# Side chains at the interface of a minibinder and a LytTR-type domain

Our starting design is a 66-residue minibinder of three helices, with the first and third lying against the target, a bacterial HTH LytTR-type domain-containing protein.

Target sequence: MARLLAPASTAPAAPPLRWIRASSGELTHQVPVDQVLYFQADDKYTVVRTAQAEHLIRTPILELAAQLDPQQFQQVHRSTLVNLAALAGTRRDEASRLWLRLHGVAQELPVSRAYVHLFRAM

Starting design: HYSEEMKRRIEQMLSILERSPFTKEEREEFERLLEKYKNAEPEDQDEFFMQMVAVLRANRQRQAQQ

Folding the sequences together gives this model.
Amino acid sequence: MARLLAPASTAPAAPPLRWIRASSGELTHQVPVDQVLYFQADDKYTVVRTAQAEHLIRTPILELAAQLDPQQFQQVHRSTLVNLAALAGTRRDEASRLWLRLHGVAQELPVSRAYVHLFRAM
Amino acid sequence: HYSEEMKRRIEQMLSILERSPFTKEEREEFERLLEKYKNAEPEDQDEFFMQMVAVLRANRQRQAQQ
Repeated sequence: MARLLAPASTAPAAPPLRWIRASSGELTHQVPVDQVLYFQADDKYTVVRTAQAEHLIRTPILELAAQLDPQQFQQVHRSTLVNLAALAGTRRDEASRLWLRLHGVAQELPVSRAYVHLFRAM
Repeated sequence: HYSEEMKRRIEQMLSILERSPFTKEEREEFERLLEKYKNAEPEDQDEFFMQMVAVLRANRQRQAQQ
């Protein structure tokens, strides 16, 4: 049993995205991934929210989820990826829907049913 | 049920399927999941979405080994 512990058969993971390139007209902004509080689909664009601004990109949430570090960004809705470092808390409303509160922004983010188990009480 | 939001999401998934350098197995699995997503109740769609993300991650990891 040479190496049952040898996930050594596991190759190194592809490096996660470090930067988001967001175009605005003819300008391209290079947004460090660490500054992103959340990504959220809005119509045909994905909103990239930082503490200072919202940027728009065309990359779908599904592709971003595959390219970001899952220990840094957690999908909480088919439309939403959240930076775990930005989490300030959670809240349940009167219908028992789960909402995420974030540091630095007032907007709360809904958690869909498939992801609620990730935020169970400690 | 195909709202404008849903149609756009399906279109994005089809574009990903078309452009991604999937193996035959990855492509077949992504196609299967997309069909399930399209036919699922809204409350079940997120699970199929998550599984499609897993296929993309596996593809990305495989390519990094090459």

Binder Met13, Ile16, Phe30, Phe49, Met52, Val53 and Leu56 gather around Leu62, on a target helix. Binder Asp46 forms a salt bridge with Arg78 in a target loop, while the end of the third helix rests on the target's alanine-rich N-terminal stretch.

Every structure and effect here comes from computation, and none has been confirmed by experiment. Replacements are always in the binder, and each mutant is built from and compared with the current lead, initially the starting design.

## Asp46Tyr, Glu47Pro, Phe49Tyr and Ala64Leu

Problem: What do these third-helix replacements do to predicted affinity?

Solution: They lower it sharply, leaving no reliable pose. Asp46Tyr removes the charge paired with target Arg78, and Phe49Tyr brings a hydroxyl toward the greasy target Ile61 and Leu62. Proline at 47 may distort the helix, while Ala64Leu adds bulk beside target Ala14. Any of these could be responsible.

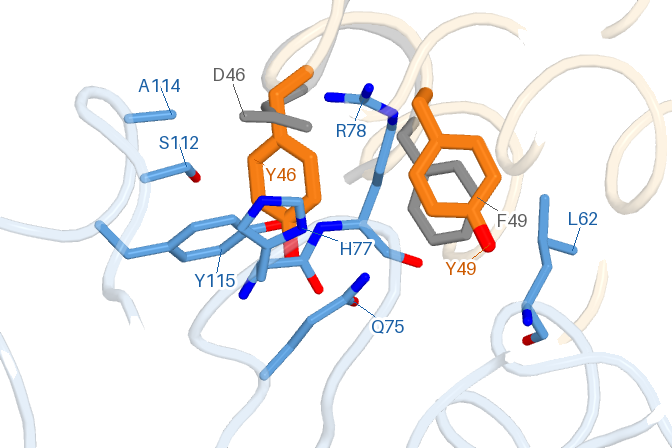
Asp46Tyr and Phe49Tyr are overlaid on the earlier pose near target Leu62 and Arg78, with old side chains gray, new ones orange and target residues blue. Only one of the repeated predictions is pictured each time, with dashes for its possible hydrogen bonds; only those that persist from model to model count as bonds in the text.

## Gln12Asn and Tyr37Phe

Problem: How does predicted binding shift, if at all, with Gln12Asn and Tyr37Phe?

Solution: It shifts far downward, and the binder's placement becomes uncertain. In the lead, first-helix Gln12 rests on target Pro60 and second-helix Tyr37 only grazes target Arg78. These contacts do not explain why losing a methylene and a hydroxyl costs so much.

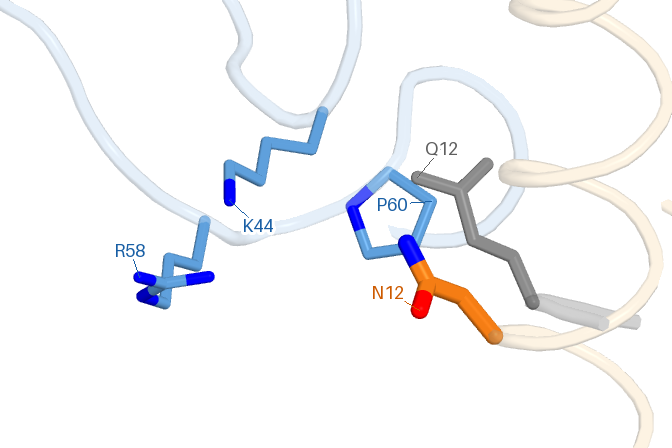
Gln12Asn is overlaid on the earlier pose near target Lys44, Arg58 and Pro60.

## Gln12Met and Phe30Gln

Problem: What's the likely effect of Gln12Met with Phe30Gln?

Solution: Likely a large loss in binding, with no dependable pose. Methionine could plausibly suit target Pro60, but Phe30Gln swaps a second-helix ring lying on target Leu62 for a polar amide. That may weaken the hydrophobic cluster, though neither replacement is tested alone.

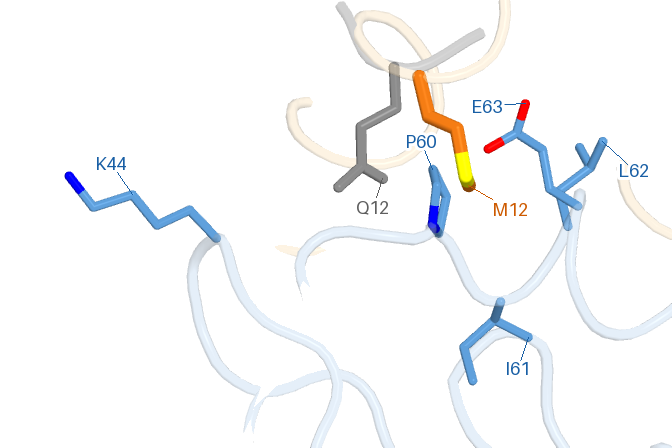
Gln12Met is overlaid on the earlier pose near target Pro60 and Leu62.

## Phe30Ile, Arg57Gln, Arg60Asn and Ala64Ile

Problem: Does this set strengthen predicted binding?

Solution: No, binding is predicted to be much weaker, and the pose is unresolved. In the lead, Arg57 and Arg60 donate hydrogen bonds to the backbone of target Ala65 and Pro15, respectively, and shorter amides may not reach. Branched isoleucines also reshape the surfaces facing target Leu62 and Ala14, so the cause stays open.

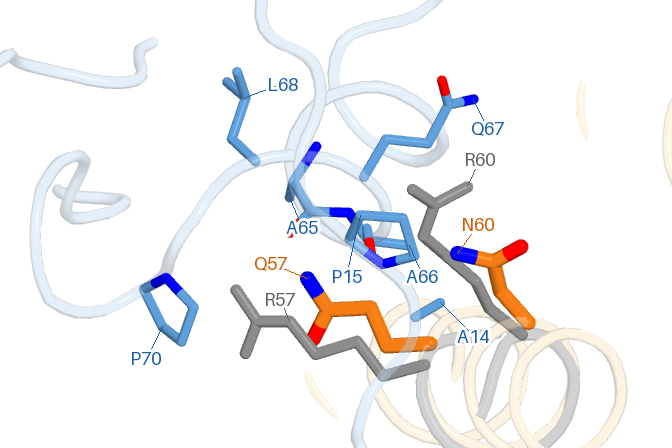
Arg60Asn and Arg57Gln are overlaid on the earlier pose near target Pro15, Ala65 and Gln67.

## Ile16Arg and Gln61Tyr

Problem: What impact do Ile16Arg and Gln61Tyr have on computed binding strength?

Solution: It decreases steeply, and no convincing complex emerges. First-helix Ile16 covers target Leu62 and Glu63. Arginine might pair with the glutamate, but it also brings charge to the leucine. Gln61Tyr puts a bulky ring where glutamine meets target Ala13, which may contribute.

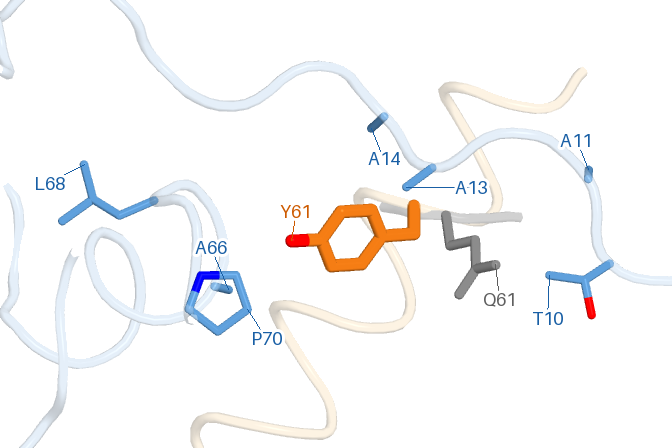
Gln61Tyr is overlaid on the earlier pose near target Ala13 and Ala14.

## Pro42Asp and Gln65Ala

Problem: How does the Pro42Asp, Gln65Ala mutant stack up against the current lead on predicted binding?

Solution: Ahead of it, so it becomes the lead. Pro42, at the start of the third helix, has no lasting target contact, whereas Asp42 gains a salt bridge and a backbone hydrogen bond with target Arg78. Binder Asp46 now also packs against that arginine. Ala65 merely brushes target Ala13 where glutamine lay on target Ala11, so the new charge pair is the likelier cause.

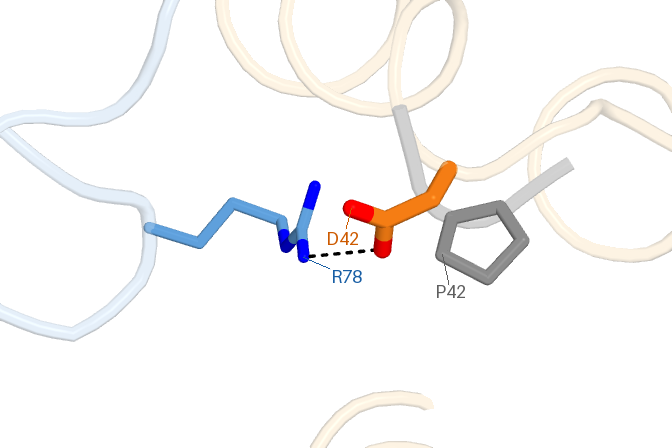
Pro42Asp is shown with target Arg78.

## Gln12Asn and Gln61Asn

Problem: What do Gln12Asn and Gln61Asn do to predicted affinity?

Solution: They raise it, and both are carried forward. Asn12 still rests on target Pro60. Asn61 keeps the hydrogen bond that Gln61 makes in the lead to the backbone of target Ala14, while its packing moves to target Ala13. Elsewhere, binder Glu43 meets target Arg113 and Asp46 loses its packing on target Arg78.

No single change clearly explains the gain. Gln12Asn also appears in an earlier losing pair, so its companions or background evidently matter.

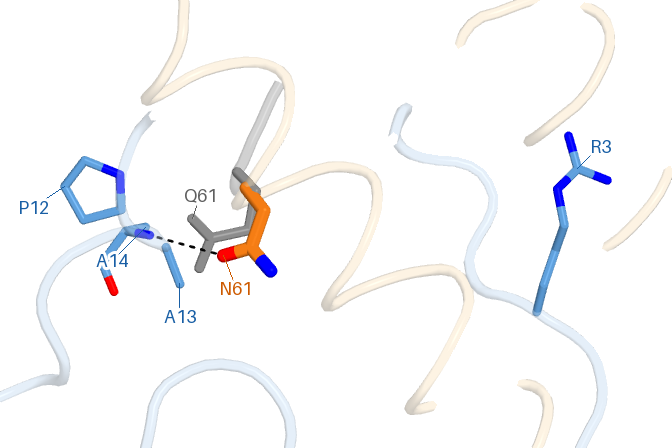
Gln61Asn is shown with target Pro12, Ala13 and Ala14.

## Phe49Met, Val53Lys, Ala58Ile and Arg60Tyr

Problem: How, if at all, do these third-helix replacements shift predicted binding?

Solution: It falls a long way, with no trustworthy pose. Val53Lys puts a charge against target Leu62, Ala65 and Ala66, and Phe49Met removes the ring spanning target Ile61 to Arg78. These central changes look more suspect than Ala58Ile, which is peripheral, or Arg60Tyr, which gives up the arginine bonded to target Pro15.

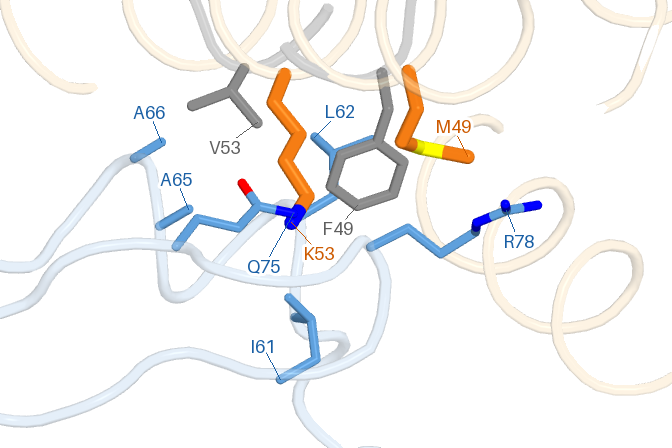
Val53Lys and Phe49Met are overlaid on the earlier pose near target Ile61, Leu62 and Ala66.

## Leu56Val and Arg60Met

Problem: What's the likely effect of Leu56Val with Arg60Met?

Solution: Likely a heavy loss in binding, with the docking left in doubt. Leu56 covers target Leu62, Glu63 and Ala66, and valine is both shorter and less comfortable in a helix. Methionine cannot make Arg60's hydrogen bond to target Pro15, but we cannot tell whether that matters here.

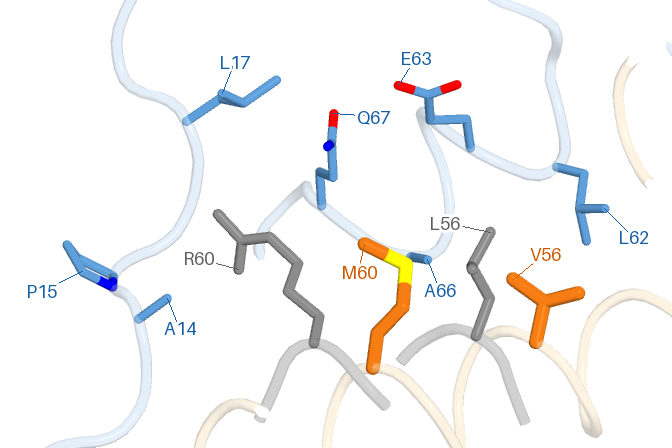
Arg60Met and Leu56Val are shown with target Pro15, Leu62 and Ala66.

## Met13Val and Arg62Phe

Problem: Do Met13Val and Arg62Phe strengthen predicted binding?

Solution: No, it weakens greatly. First-helix Met13 packs against target Leu62, which valine hardly reaches, and binder position 62 makes no regular contact with either side chain. Binder Asp46 gains a hydrogen bond to the backbone of target Arg78, but Gln45 loses its bond to that residue, and packing on target Glu63 and Ala13 slips. Thinner cover over target Leu62 is a plausible cause.

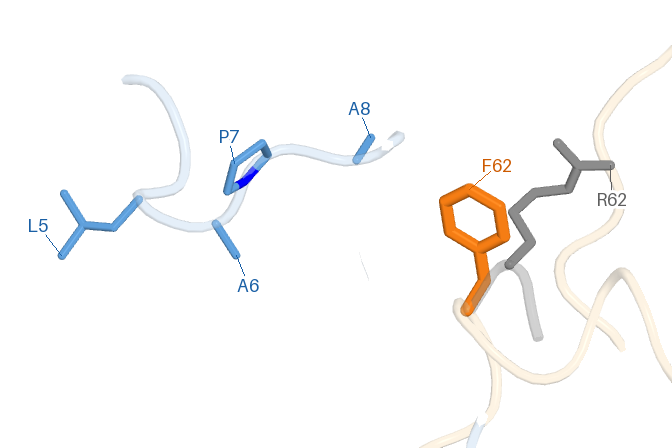
Arg62Phe is shown with target Leu5, Ala6, Pro7 and Ala8.

## Asp42Glu and Arg60Gln

Problem: What impact do Asp42Glu and Arg60Gln have on computed binding strength?

Solution: It drops markedly, and no pose is well supported. Glutamate keeps Asp42's charge, but its extra length may misplace the salt bridge to target Arg78. Glutamine also shortens the side chain facing target Ala14, Pro15 and Gln67, and the two effects cannot be separated.

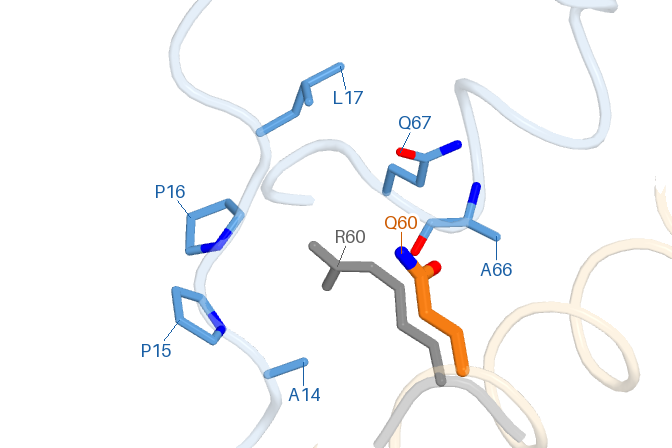
Arg60Gln is overlaid on the earlier pose near target Ala14, Pro15 and Gln67.

## Val55Ala and Asn61Asp

Problem: How does the Val55Ala, Asn61Asp mutant compare with the current lead on predicted binding?

Solution: Roughly level, so the lead stays. Alanine gives up only a glancing contact with target Leu5. Asp61, nearly the same shape as asparagine, preserves the packing on target Ala13 and the hydrogen bond to the backbone of target Ala14.

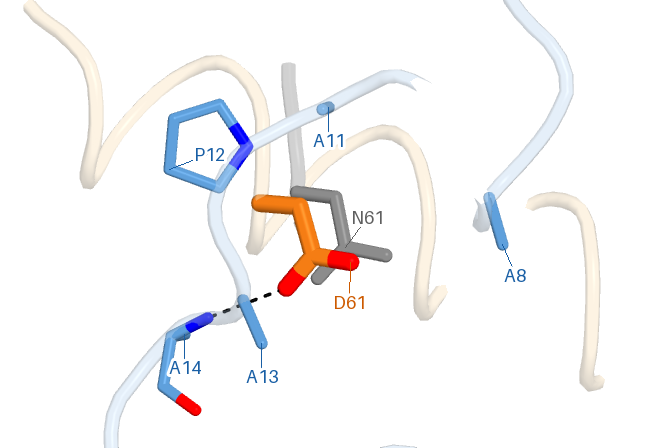
Asn61Asp is shown with target Ala13 and Ala14.

## Arg9Lys and Met50Lys

Problem: What do Arg9Lys and Met50Lys do to predicted affinity?

Solution: They lower it substantially. Lys9, on the first helix, keeps a positive charge near target Arg78 but loses arginine's packing there. Lys50 still lies on target Tyr115, bringing charge to a contact that was nonpolar, which may be costly. Binder Asn12 also leaves target Pro60, and new contacts from Tyr37 to target Arg78 and Arg57 to target Ala66 do not compensate.

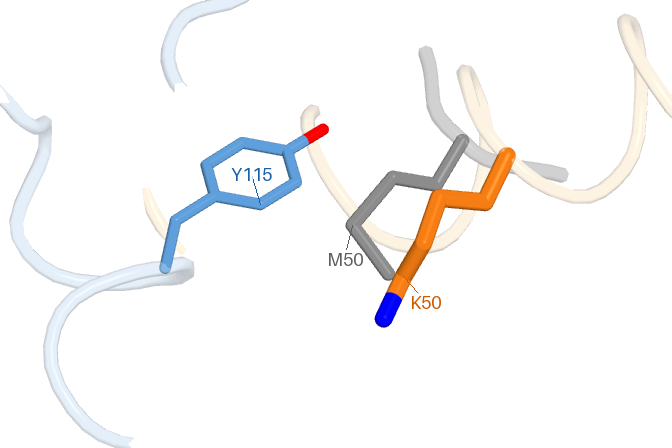
Met50Lys is shown with target Tyr115.

## Ile16Tyr and Arg62Trp

Problem: Which way, if any, does predicted binding shift with Ile16Tyr and Arg62Trp?

Solution: Steeply downward, without a credible pose. Tyrosine may be too bulky for the place Ile16 fills against target Leu62 and Glu63. Binder Arg62 has no consistent target contact, so any effect of tryptophan there is unexplained.

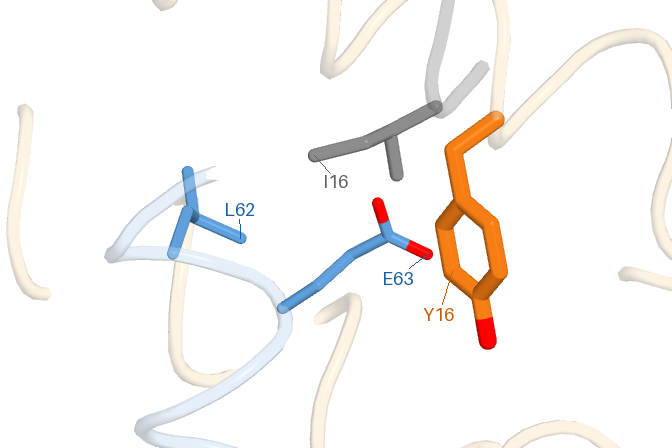
Ile16Tyr is overlaid on the earlier pose near target Leu62 and Glu63.

## Asn12Gln, Phe30Tyr, Lys38Glu and Asn61Glu

Problem: What's the likely effect of this combination?

Solution: Likely a major loss in binding, with the arrangement uncertain. Positions 12 and 61, facing target Pro60 and Ala14, grow longer again, undoing the shortening that accompanied an earlier gain. Phe30Tyr adds a hydroxyl at the fringe of target Leu62, and Lys38Glu reverses a charge that makes no stable target contact. No one replacement can be blamed.

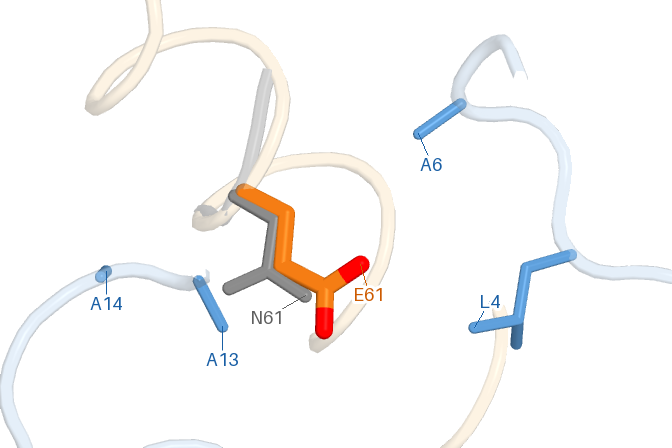
Asn61Glu is overlaid on the earlier pose near target Ala13 and Ala14.

## Asp42Ala and Val53Tyr

Problem: Do Asp42Ala and Val53Tyr strengthen predicted binding?

Solution: No, it becomes far weaker, and the binder finds no well-defined position. Alanine cannot form the salt bridge with target Arg78, and tyrosine probably crowds the space valine occupies against target Leu62, Ala65 and Ala66. Either could suffice.

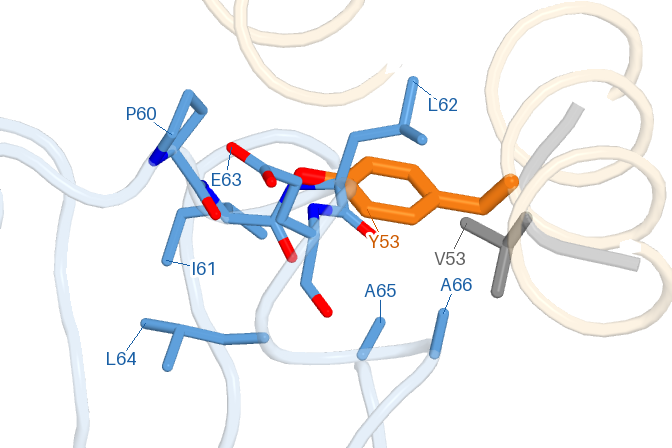
Val53Tyr is overlaid on the earlier pose near target Leu62, Ala65 and Ala66.

## Glu43Leu and Arg62Asn

Problem: What impact do Glu43Leu and Arg62Asn have on computed binding strength?

Solution: It decreases greatly. Leu43, early in the third helix, touches target Arg113 and Ala114 but forfeits glutamate's salt bridge to the arginine. Binder position 62 remains out of steady contact. The pose moves, with Phe49 leaving target Ile61 and Val53 leaving target Ala66, so the charge pair may help hold the helix in place.

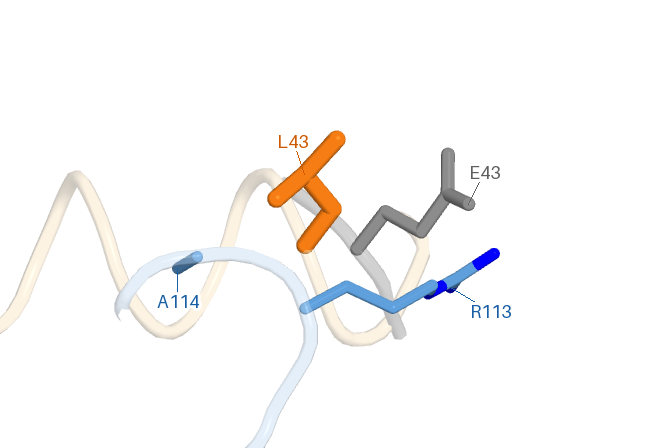
Glu43Leu is shown with target Arg113 and Ala114.

## Arg9His and Arg60Leu

Problem: How does the Arg9His, Arg60Leu mutant stack up against the current lead on predicted binding?

Solution: Ahead of it, and it takes over as lead. Histidine, usually neutral, removes the like charge beside target Arg78, keeps the packing there and hydrogen-bonds to target Ser79. Leu60 settles on target Ala66, giving up arginine's contacts with target Ala14, Pro15 and Gln67. Binder Glu5 also bonds to target Ser79, Tyr37 packs against target Arg78, and Arg57 bonds to the backbone of target Ala66.

Relief of repulsion is an attractive explanation, though credit is shared. Arg60 proves dispensable here, despite the losing mutants that replaced it.

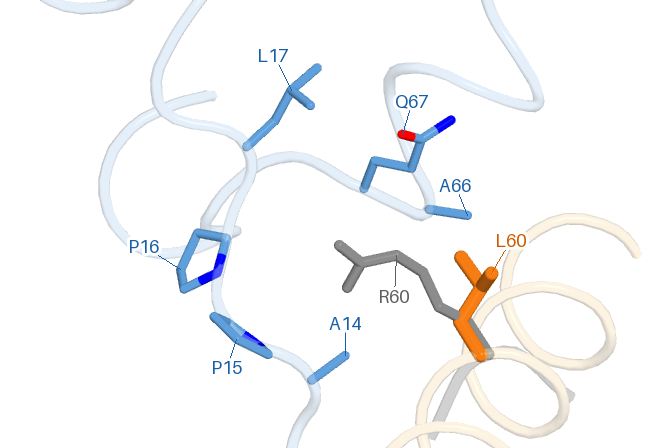
Arg60Leu is shown with target Pro15, Ala66 and Gln67.

## Met6Gln, Leu14Glu, Tyr37Phe and Asn59Ala

Problem: What do these replacements do to predicted affinity?

Solution: They raise it, and the mutant becomes the lead. Phe37 keeps tyrosine's packing on target Arg78, Gln6 just skims that residue, and positions 14 and 59 make no sustained target contact. Around target Arg78, binder Glu5 gains a salt bridge, and Asp42 and Asp46 gain hydrogen bonds involving backbone. Asp46 loses its packing on target Ala114 and Tyr115, as does Leu60 on target Ala66.

The benefit may be indirect, through a better fit around the arginine. Tyr37Phe, like Gln12Asn, has now appeared in both a loss and a gain.

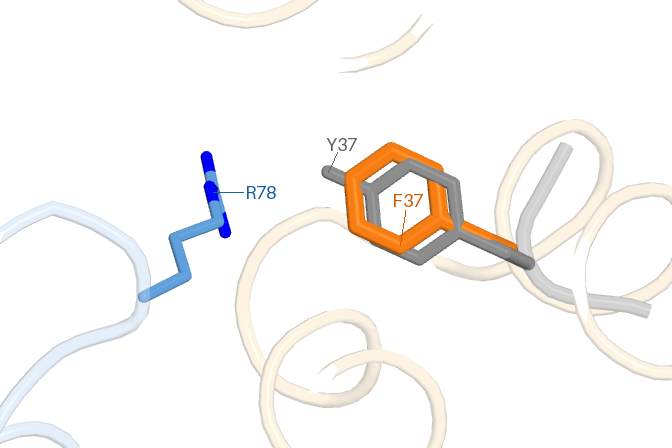
Tyr37Phe is shown with target Arg78.

## What this target wants from a binder

That last mutant is the best overall, with a confidently modelled interface and predicted binding far above that of the start. It carries Met6Gln, Arg9His, Gln12Asn, Leu14Glu, Tyr37Phe, Pro42Asp, Asn59Ala, Arg60Leu, Gln61Asn and Gln65Ala.

Final design: HYSEEQKRHIENMESILERSPFTKEEREEFERLLEKFKNAEDEDQDEFFMQMVAVLRAALNRQAAQ

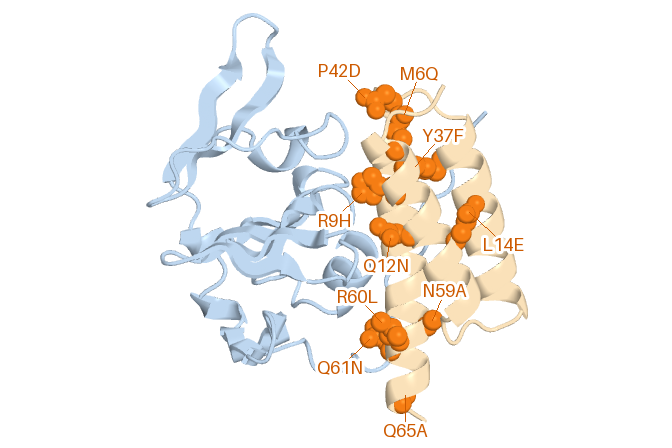
The final complex has the target in pale blue, the binder in pale orange and side chains that differ from the start as orange spheres.

The predictions favor a close-fitting nonpolar cluster around target Leu62, built from binder Met13, Ile16, Phe30, Phe49, Val53 and Leu56, with Met50 on target Tyr115. Around target Arg78 they favor acids at binder positions 5, 42 and 46, rings at 37 and 49, and histidine at 9, which also bonds to target Ser79.

At the edges, the favored design pairs binder Arg8 with target Asp43, Arg19 with target Glu63, and Asp44 with target Arg113, and it retains Glu43. Binder Arg57 bonds to the backbone of target Ala65 and Leu68, and leucine is accepted at 60. Short polar side chains suit position 12, on target Pro60, and position 61, where asparagine or aspartate reaches the backbone of target Ala14.

Because the replacements come in groups, these preferences are inferences. With that caution, the predictions argue against adding charge or bulk to the nonpolar cluster, shortening its side chains, keeping a positive charge at binder position 9, or removing the acids that face the target's arginines.